The target is Na+/H+ antiporter subunit E from Betaproteobacteria.

Target sequence: MLHPAALVRLSLRFIAHCVLSGMATARIILRHRPARAGLVRLRTAPMSETGAAVLAALVSLTPGSSVIDIDPERREMLVHLLDLDSADATVAGIRRDFEPDVAALFPAGGRR

Starting nanobody, numbered sequentially along the chain: QVQLVESGGGLVQPGGSLRLSCAASGFDIDDDYLTWVRQAPGKGPEWIAVIGQDIEILRTDSTKGRFTISRDNAKNTLYLQMTSLKPEDTALYYCAKRKGASPSDEDTYRGPGTQVTVSS

Here is the predicted structure of the unmutated complex.
């Protein structure tokens, strides 16, 4: 079932995250600071394989992050960040701004 | 009575491997944030990894993907697996308890550390 409010909310949050992440990345480049790159592994909410793919796409399309792997059975997502100083903001975006709406739009299979 | 005890350090030749252990007591590692930090002689502390209930963060810029972390909740123990060790990895490695997952959060308690020396 489609949730138009969730789709609108996801779209607005995605755009905001792209703008903020792009500005932060530009600031790092302009000040010539070395970035501390790394990997973040986090546990995701239960969702379908399609939901997991959508979440991975939303995260990967934001500047400075790229999903390396996602395992819906283990409920794990591995994300590479260009700058770990932004890890809190990235994780907060995933858990508060993206994950709940994606899980609602693409609930885990076998839920009956 | 929070305690963190590191082990597994030692002298190793370049290209070698070590697995460091951080045994925690007085709290459940599943409920808190733990971090691996290393400090080379004459240098400031270098954050390597953070682990929490639903999150693991591993720095790769300085480690080049040669380190991995894991945990055993039944033994209340955090591990750092190091491979392809280089002389620049020589440092005191310790685990610490911290308030959050951010690299900028401050440690609330740290263990005494275990020395890793990579030298031929």
């Amino acid at each position: 079932m489609l949730h138009p409010a969730a789709l609108v909310r996801l779209s607005l949050r995605f755009i905001a995250h792209c703008v903020l992440s792009g500005m932060a990345t530009a600031r790092i480049i302009l000040r010539h600071r070395p970035a501390r790159a790394g990997l973040v592994r986090l546990r995701t909410a239960p969702m379908s394989e399609t939901g997991a793919a959508v979440l991975a796409a939303l995260v990967s399309l934001t500047p400075g992050s790229s999903v390396i792997d996602i395992d819906p059975e283990r409920r794990e997502m591995l994300v590479h960040l260009l700058d770990l100083d932004s890890a809190d903001a990235t994780v907060a975006g995933i858990r508060r701004d993206f994950e709940p709406d994606v899980a609602a739009l693409f609930p885990a299979g076998g839920r009956r | 009575q929070v305690q963190l005890v590191e082990s597994g350090g030692g002298l190793v030749q370049p290209g070698g491997s070590l697995r460091l252990s951080c045994a925690a007591s007085g709290f459940d590692i599943d409920d808190d944030y733990l971090t691996w930090v290393r400090q080379a002689p004459g240098k400031g502390p270098e954050w390597i990894a953070v682990i929490g209930q639903d999150i693991e963060i591993l720095r790769t810029d300085s480690t080049k993907g040669r380190f991995t972390i894991s945990r055993d909740n039944a033994k209340n123990t955090l591990y750092l697996q190091m491979t392809s060790l280089k002389p620049e990895d020589t440092a005191l490695y310790y685990c610490a308890k911290r308030k959050g997952a951010s690299p900028s959060d401050e440690d609330t308690y740290r263990g005494p550390g275990t020395q890793v020396t990579v030298s031929s």

Every structure and binding outcome here comes from computational prediction, not measurement.

## Design 1: D28→T, A101→L

With D28→T and A101→L, the nanobody ranks higher than the start and becomes the working design. In CDR3, A101 only grazes target D88, whereas leucine reaches V91 on a target helix, plausibly adding hydrophobic contact. Binder I55 also gains target L42. Position 28 has no lasting contact, though neither edit is tested alone.

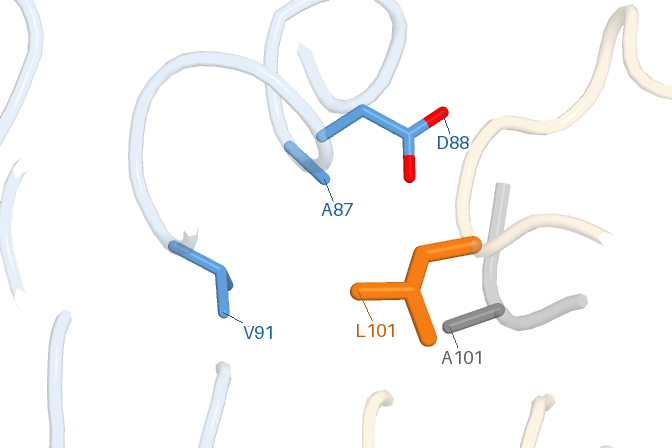
A101→L near target A87, D88 and V91, with the old side chain gray, the new one orange and target residues blue. These views use one predicted model apiece and draw its polar contacts as dashes; some don't hold up in repeat predictions, and the text doesn't count them.

## Design 2: R59→Y, L101→F

R59→Y with L101→F ranks lower than the working design. In CDR2, Y59 trades target R36 and L84 for L39, while binder T60 loses a hydrogen bond to the target's A37 backbone. F101 spreads across target A87, D88 and V91, but that broader contact may not offset the disturbance around CDR2.

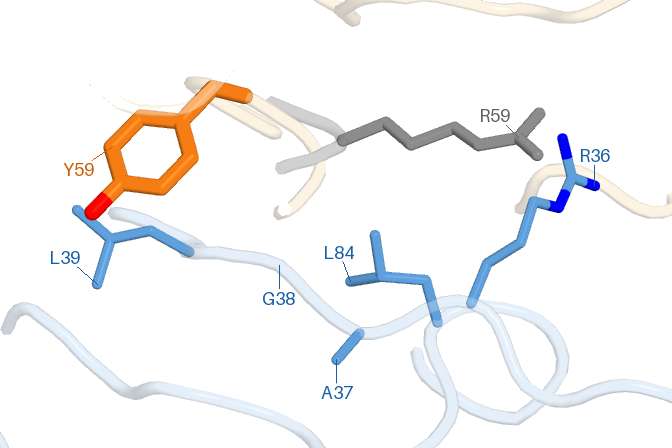
R59→Y beside target R36 through L39, and L84.

## Design 3: R59→K, G100→R, S102→F, D105→I

Together, R59→K, G100→R, S102→F and D105→I are expected to reduce affinity sharply. K59 keeps target L84 but leaves R36. F102 lies against target A87 and D88, giving up serine's hydrogen bond to the D85 backbone, a possible cost. Neither R100 nor I105 settles against the target.

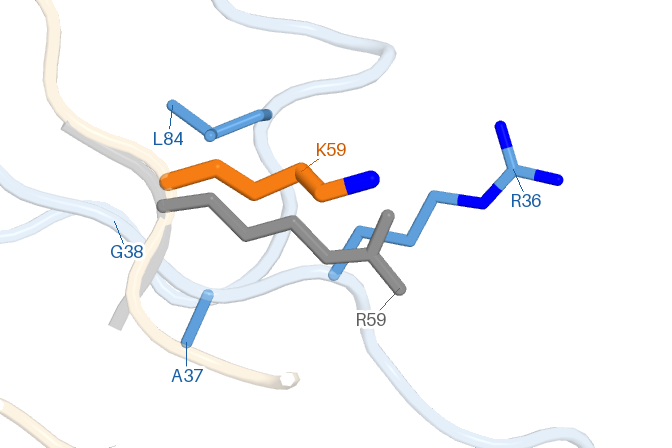
R59→K near target R36, A37, G38 and L84.

## Design 4: R59→K, L101→H, S102→L, S104→R

The combination of R59→K, L101→H, S102→L and S104→R underperforms in silico. K59 again leaves target R36, H101 loses target V91, and L102 swaps the hydrogen bond to target D85 for contact with D88. R104 finds no stable partner. Hydrophobic and polar contacts disappear together, so either loss could matter.

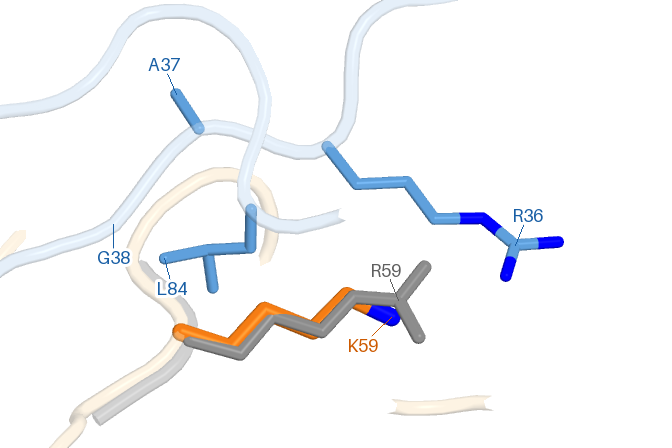
R59→K with target R36 through G38, and L84.

## Design 5: I57→V, S104→Y

Pairing I57→V with S104→Y lowers the ranking. Valine still meets target V40 and L84, and tyrosine rests against target R36 and D85, which serine only brushes. These contacts don't explain the drop.

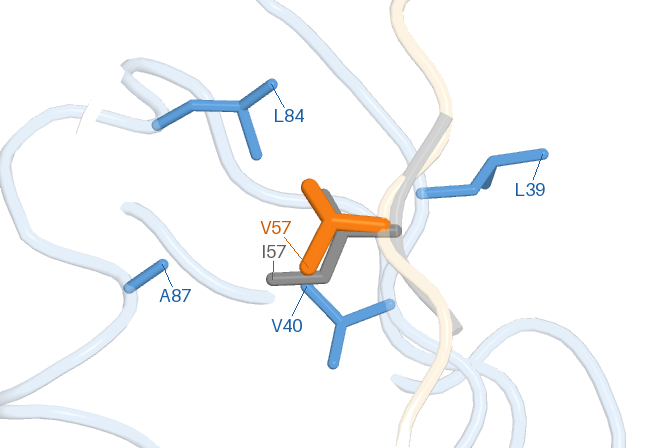
I57→V among target L39, V40, L84 and A87.

## Design 6: D54→V, I57→K, S104→Q

With D54→V, I57→K and S104→Q, the design ranks far lower. It cannot be placed reliably on the target, so its contacts are unknown. In the working design, D54 pairs with the backbone of target R43, and I57 sits against target V40 and L84, a hydrophobic patch that probably suits a charged lysine poorly.

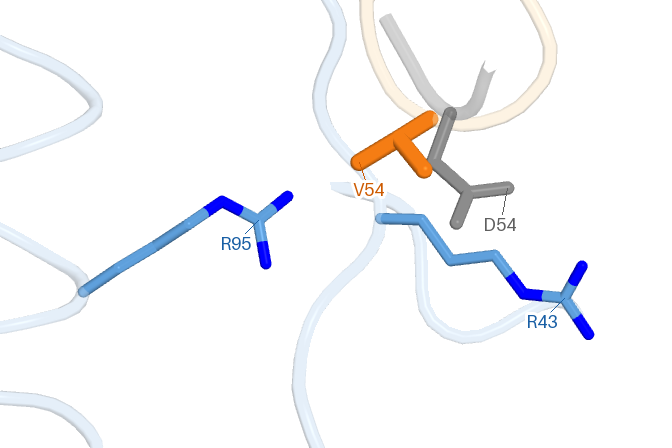
D54→V with target R43 and R95.

## Design 7: E56→W, L101→K, P103→Y

A large loss of affinity is predicted for E56→W, L101→K and P103→Y. W56 retains the backbone hydrogen bond to target R41 but cannot form glutamate's salt bridge, and K101 leaves target V91 for D88. Y103 adds hydrogen bonds to target R36 and D85, apparently too little to compensate.

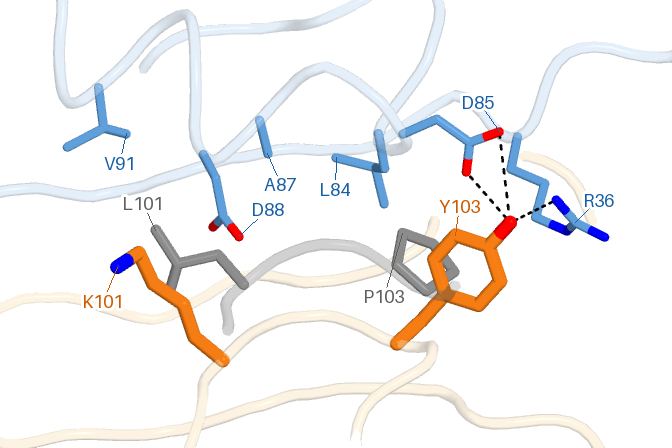
P103→Y and L101→K near target R36, D85, D88 and V91.

## Design 8: I55→P, I57→N, R59→L, D105→Y

This design carries I55→P, I57→N, R59→L and D105→Y, and ranks lower. CDR2 slips along the target strand: binder D54 and E56 lose their backbone pairing, while N57 pairs with target R41 and L59 with target L39. Replacing both isoleucines may remove the hydrophobic anchors that hold the original alignment. Y105 only skims target D88.

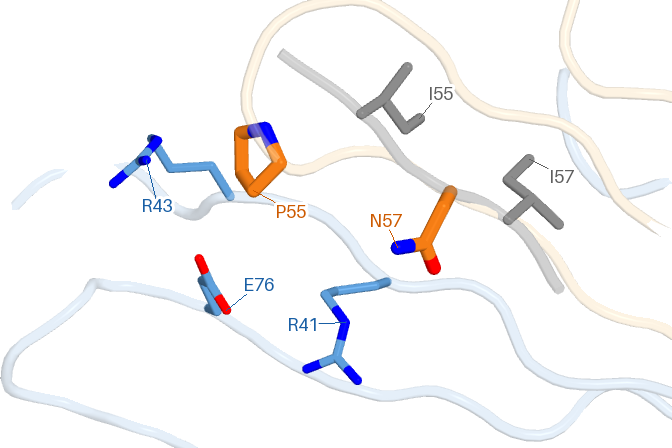
I55→P and I57→N near target R41, R43 and E76, with the old binder overlaid on the new pose.

## Design 9: G52→K, I55→V, I57→V, D105→K

The set G52→K, I55→V, I57→V and D105→K outperforms the working design in silico and is carried forward. The valines stay on hydrophobic ground, V55 against target V91 alone and V57 against target V40 and L84. K105 removes a negative charge near target D88, which may ease repulsion, while K52 has no regular partner.

Elsewhere, binder D54 gains a salt bridge to target R95, L101 reaches target A87, and S102 hydrogen-bonds to the target's L84 backbone. No single edit can take the credit.

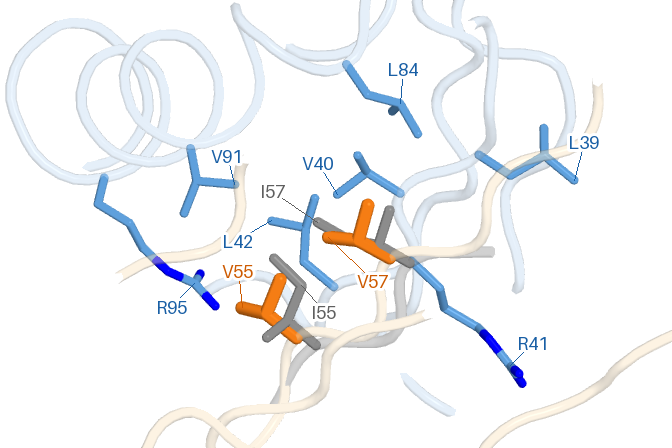
I55→V and I57→V with target V40, L42, L84, V91 and R95.

## Design 10: E56→T, L58→S, D107→L, T108→D

E56→T, L58→S, D107→L and T108→D leave the ranking about level and are not kept. The salt bridge to target R41 goes, but T56 and S58 preserve the backbone hydrogen bonds to target R41 and L39. That suggests the backbone matters more here than the side chains. Binder positions 107 and 108 stay off the interface.

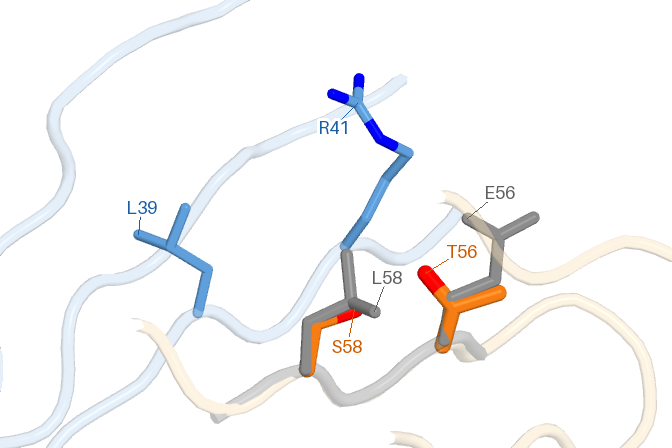
E56→T and L58→S alongside target L39 and R41.

## Design 11: L34→M, Q53→K, E106→P

Predicted affinity is essentially unchanged by L34→M, Q53→K and E106→P. None of these positions consistently touches the target before or after, and the working design stands.

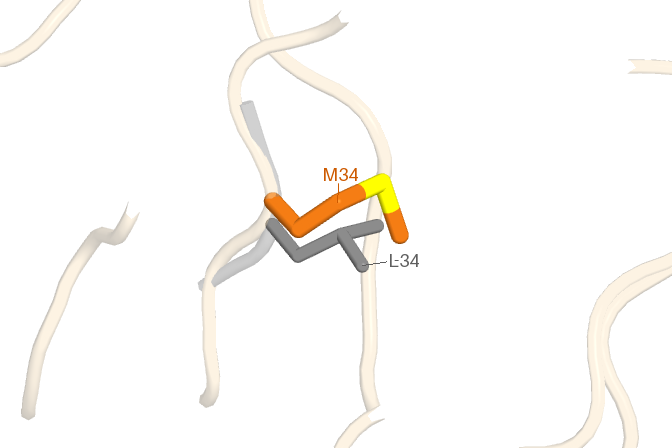
L34→M, with no target residue close enough to draw.

## Design 12: L101→H, P103→D

L101→H plus P103→D ranks far lower. Leucine's contacts with target A87, D88 and V91 vanish, as do proline's with target R36 and L84. Between them, binder S102 loses its hydrogen bonds to the target backbone at L84 and D85. The more polar pair seems to unseat this stretch of CDR3.

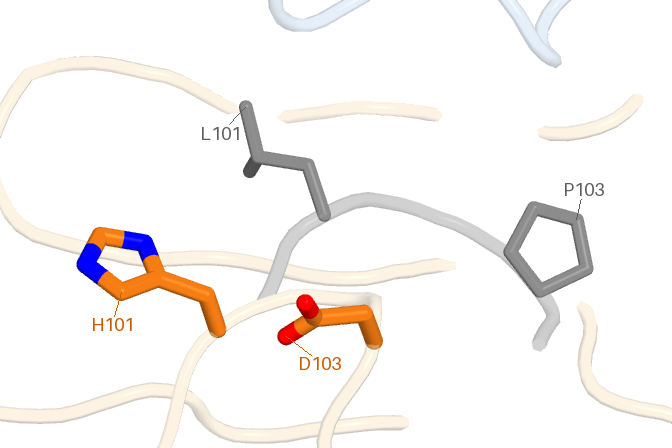
L101→H and P103→D, with the old binder overlaid on the new pose and no target residue near enough to draw.

## Design 13: K99→E, T108→D

With K99→E and T108→D, the ranking holds about steady, and neither edit is retained. Both positions lack a stable target contact, which may be why even a charge reversal is tolerated.

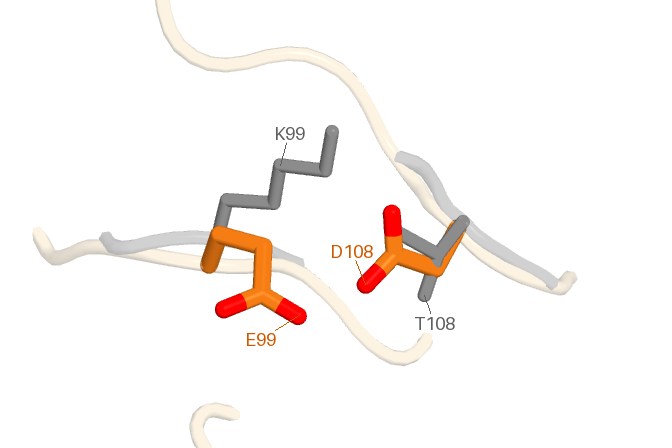
K99→E and T108→D, with no target residue in drawing range.

## Design 14: L34→M, R98→S, D107→L

L34→M, R98→S and D107→L are expected to enhance affinity, and all join the working design. None holds a contact with the target before or after, so the contacts offer no explanation. Only R98→S is new, the others having appeared in neutral designs, but it is not tested alone.

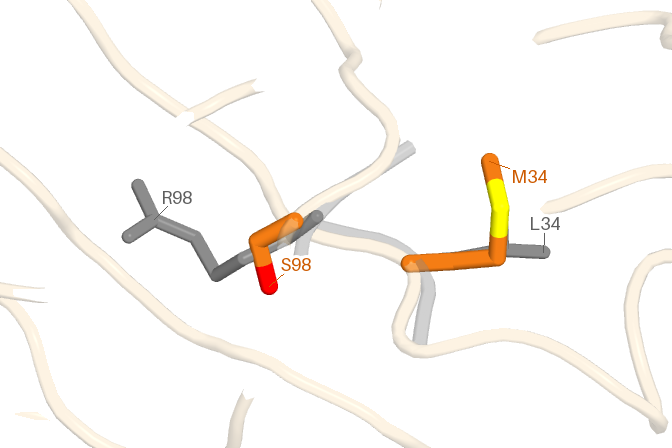
L34→M and R98→S, with no target residue near enough to show.

## Design 15: E56→P, E106→P

The pair E56→P and E106→P underperforms by a wide margin in silico. P56 loses both the backbone hydrogen bond and the salt bridge to target R41. Binder D54 also lets go of target R43, and V55 of target V91. Proline lacks the backbone NH used in strand pairing, making position 56 a likelier cause than 106, which stays off the interface.

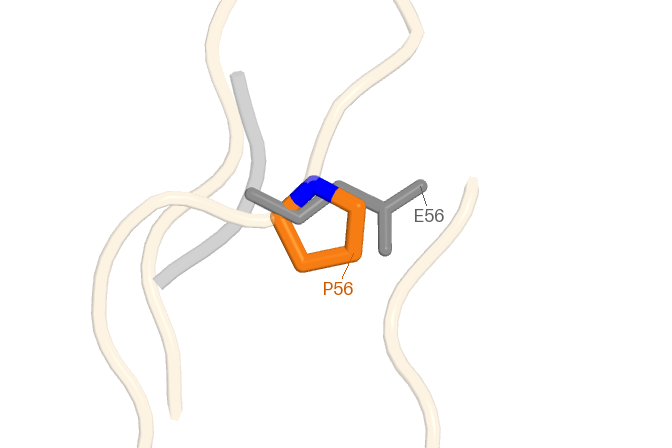
E56→P, with the old binder overlaid on the new pose and no target residue close enough to draw.

## Design 16: E56→L, R59→Y, S102→Y

Combining E56→L, R59→Y and S102→Y ranks far lower, and no dependable bound arrangement emerges. The edits replace side chains that form the salt bridge to target R41, lean against target R36, and hydrogen-bond around target L84, D85 and D88. Their separate effects cannot be resolved.

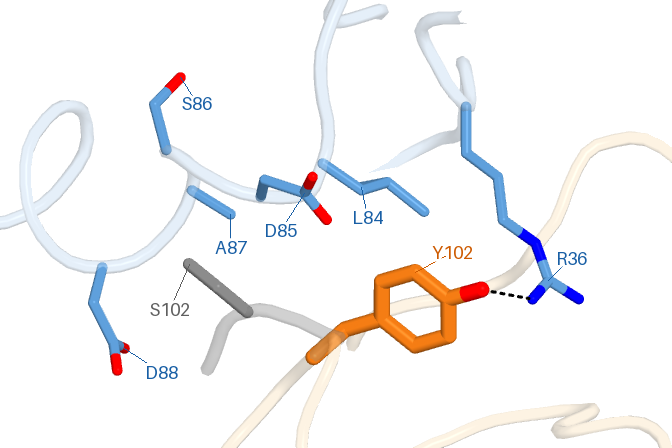
S102→Y with target R36 and L84 through D88.

## What the predictions favor

Design 14 is the best overall and ranks far higher than the start, with a confidently predicted interface. It carries D28→T, L34→M, G52→K, I55→V, I57→V, R98→S, A101→L, D105→K and D107→L.

Final sequence: QVQLVESGGGLVQPGGSLRLSCAASGFTIDDDYMTWVRQAPGKGPEWIAVIKQDVEVLRTDSTKGRFTISRDNAKNTLYLQMTSLKPEDTALYYCAKSKGLSPSKELTYRGPGTQVTVSS

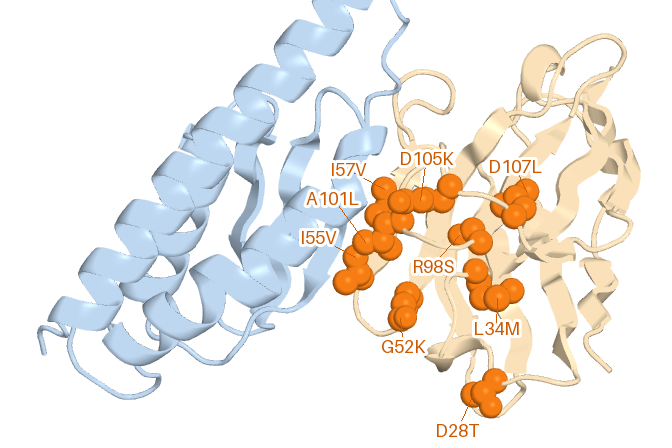
The final complex, with the target pale blue, the binder pale orange and side chains that differ from the start as orange spheres.

The predictions favor a binder strand, mostly CDR2, that pairs backbone to backbone with the target: D54, E56, L58 and T60 meet target R43, R41, L39 and A37, respectively. Acidic side chains at 54 and 56 complement target R95 and R41, although threonine at 56 is tolerated in one combination. Branched hydrophobic residues at 55 and 57, with framework W47, cover target V40, L84 and V91.

In CDR3, the favored pattern is leucine at 101 against target V91, a small hydrogen-bonding serine at 102 by target L84 and D85, and proline at 103 against target R36 and L84. The best design also keeps S104, which hydrogen-bonds to target D85, and drops the negative charge at 105 near target D88.

Because the edits come in groups, the cautions are inferences. The predictions argue against proline in the paired strand, polar or charged residues at 57 and 101, and bulky ones at 102. They also favor keeping binder R59: despite the like charge of target R36 beside it, every design that replaces it ranks lower.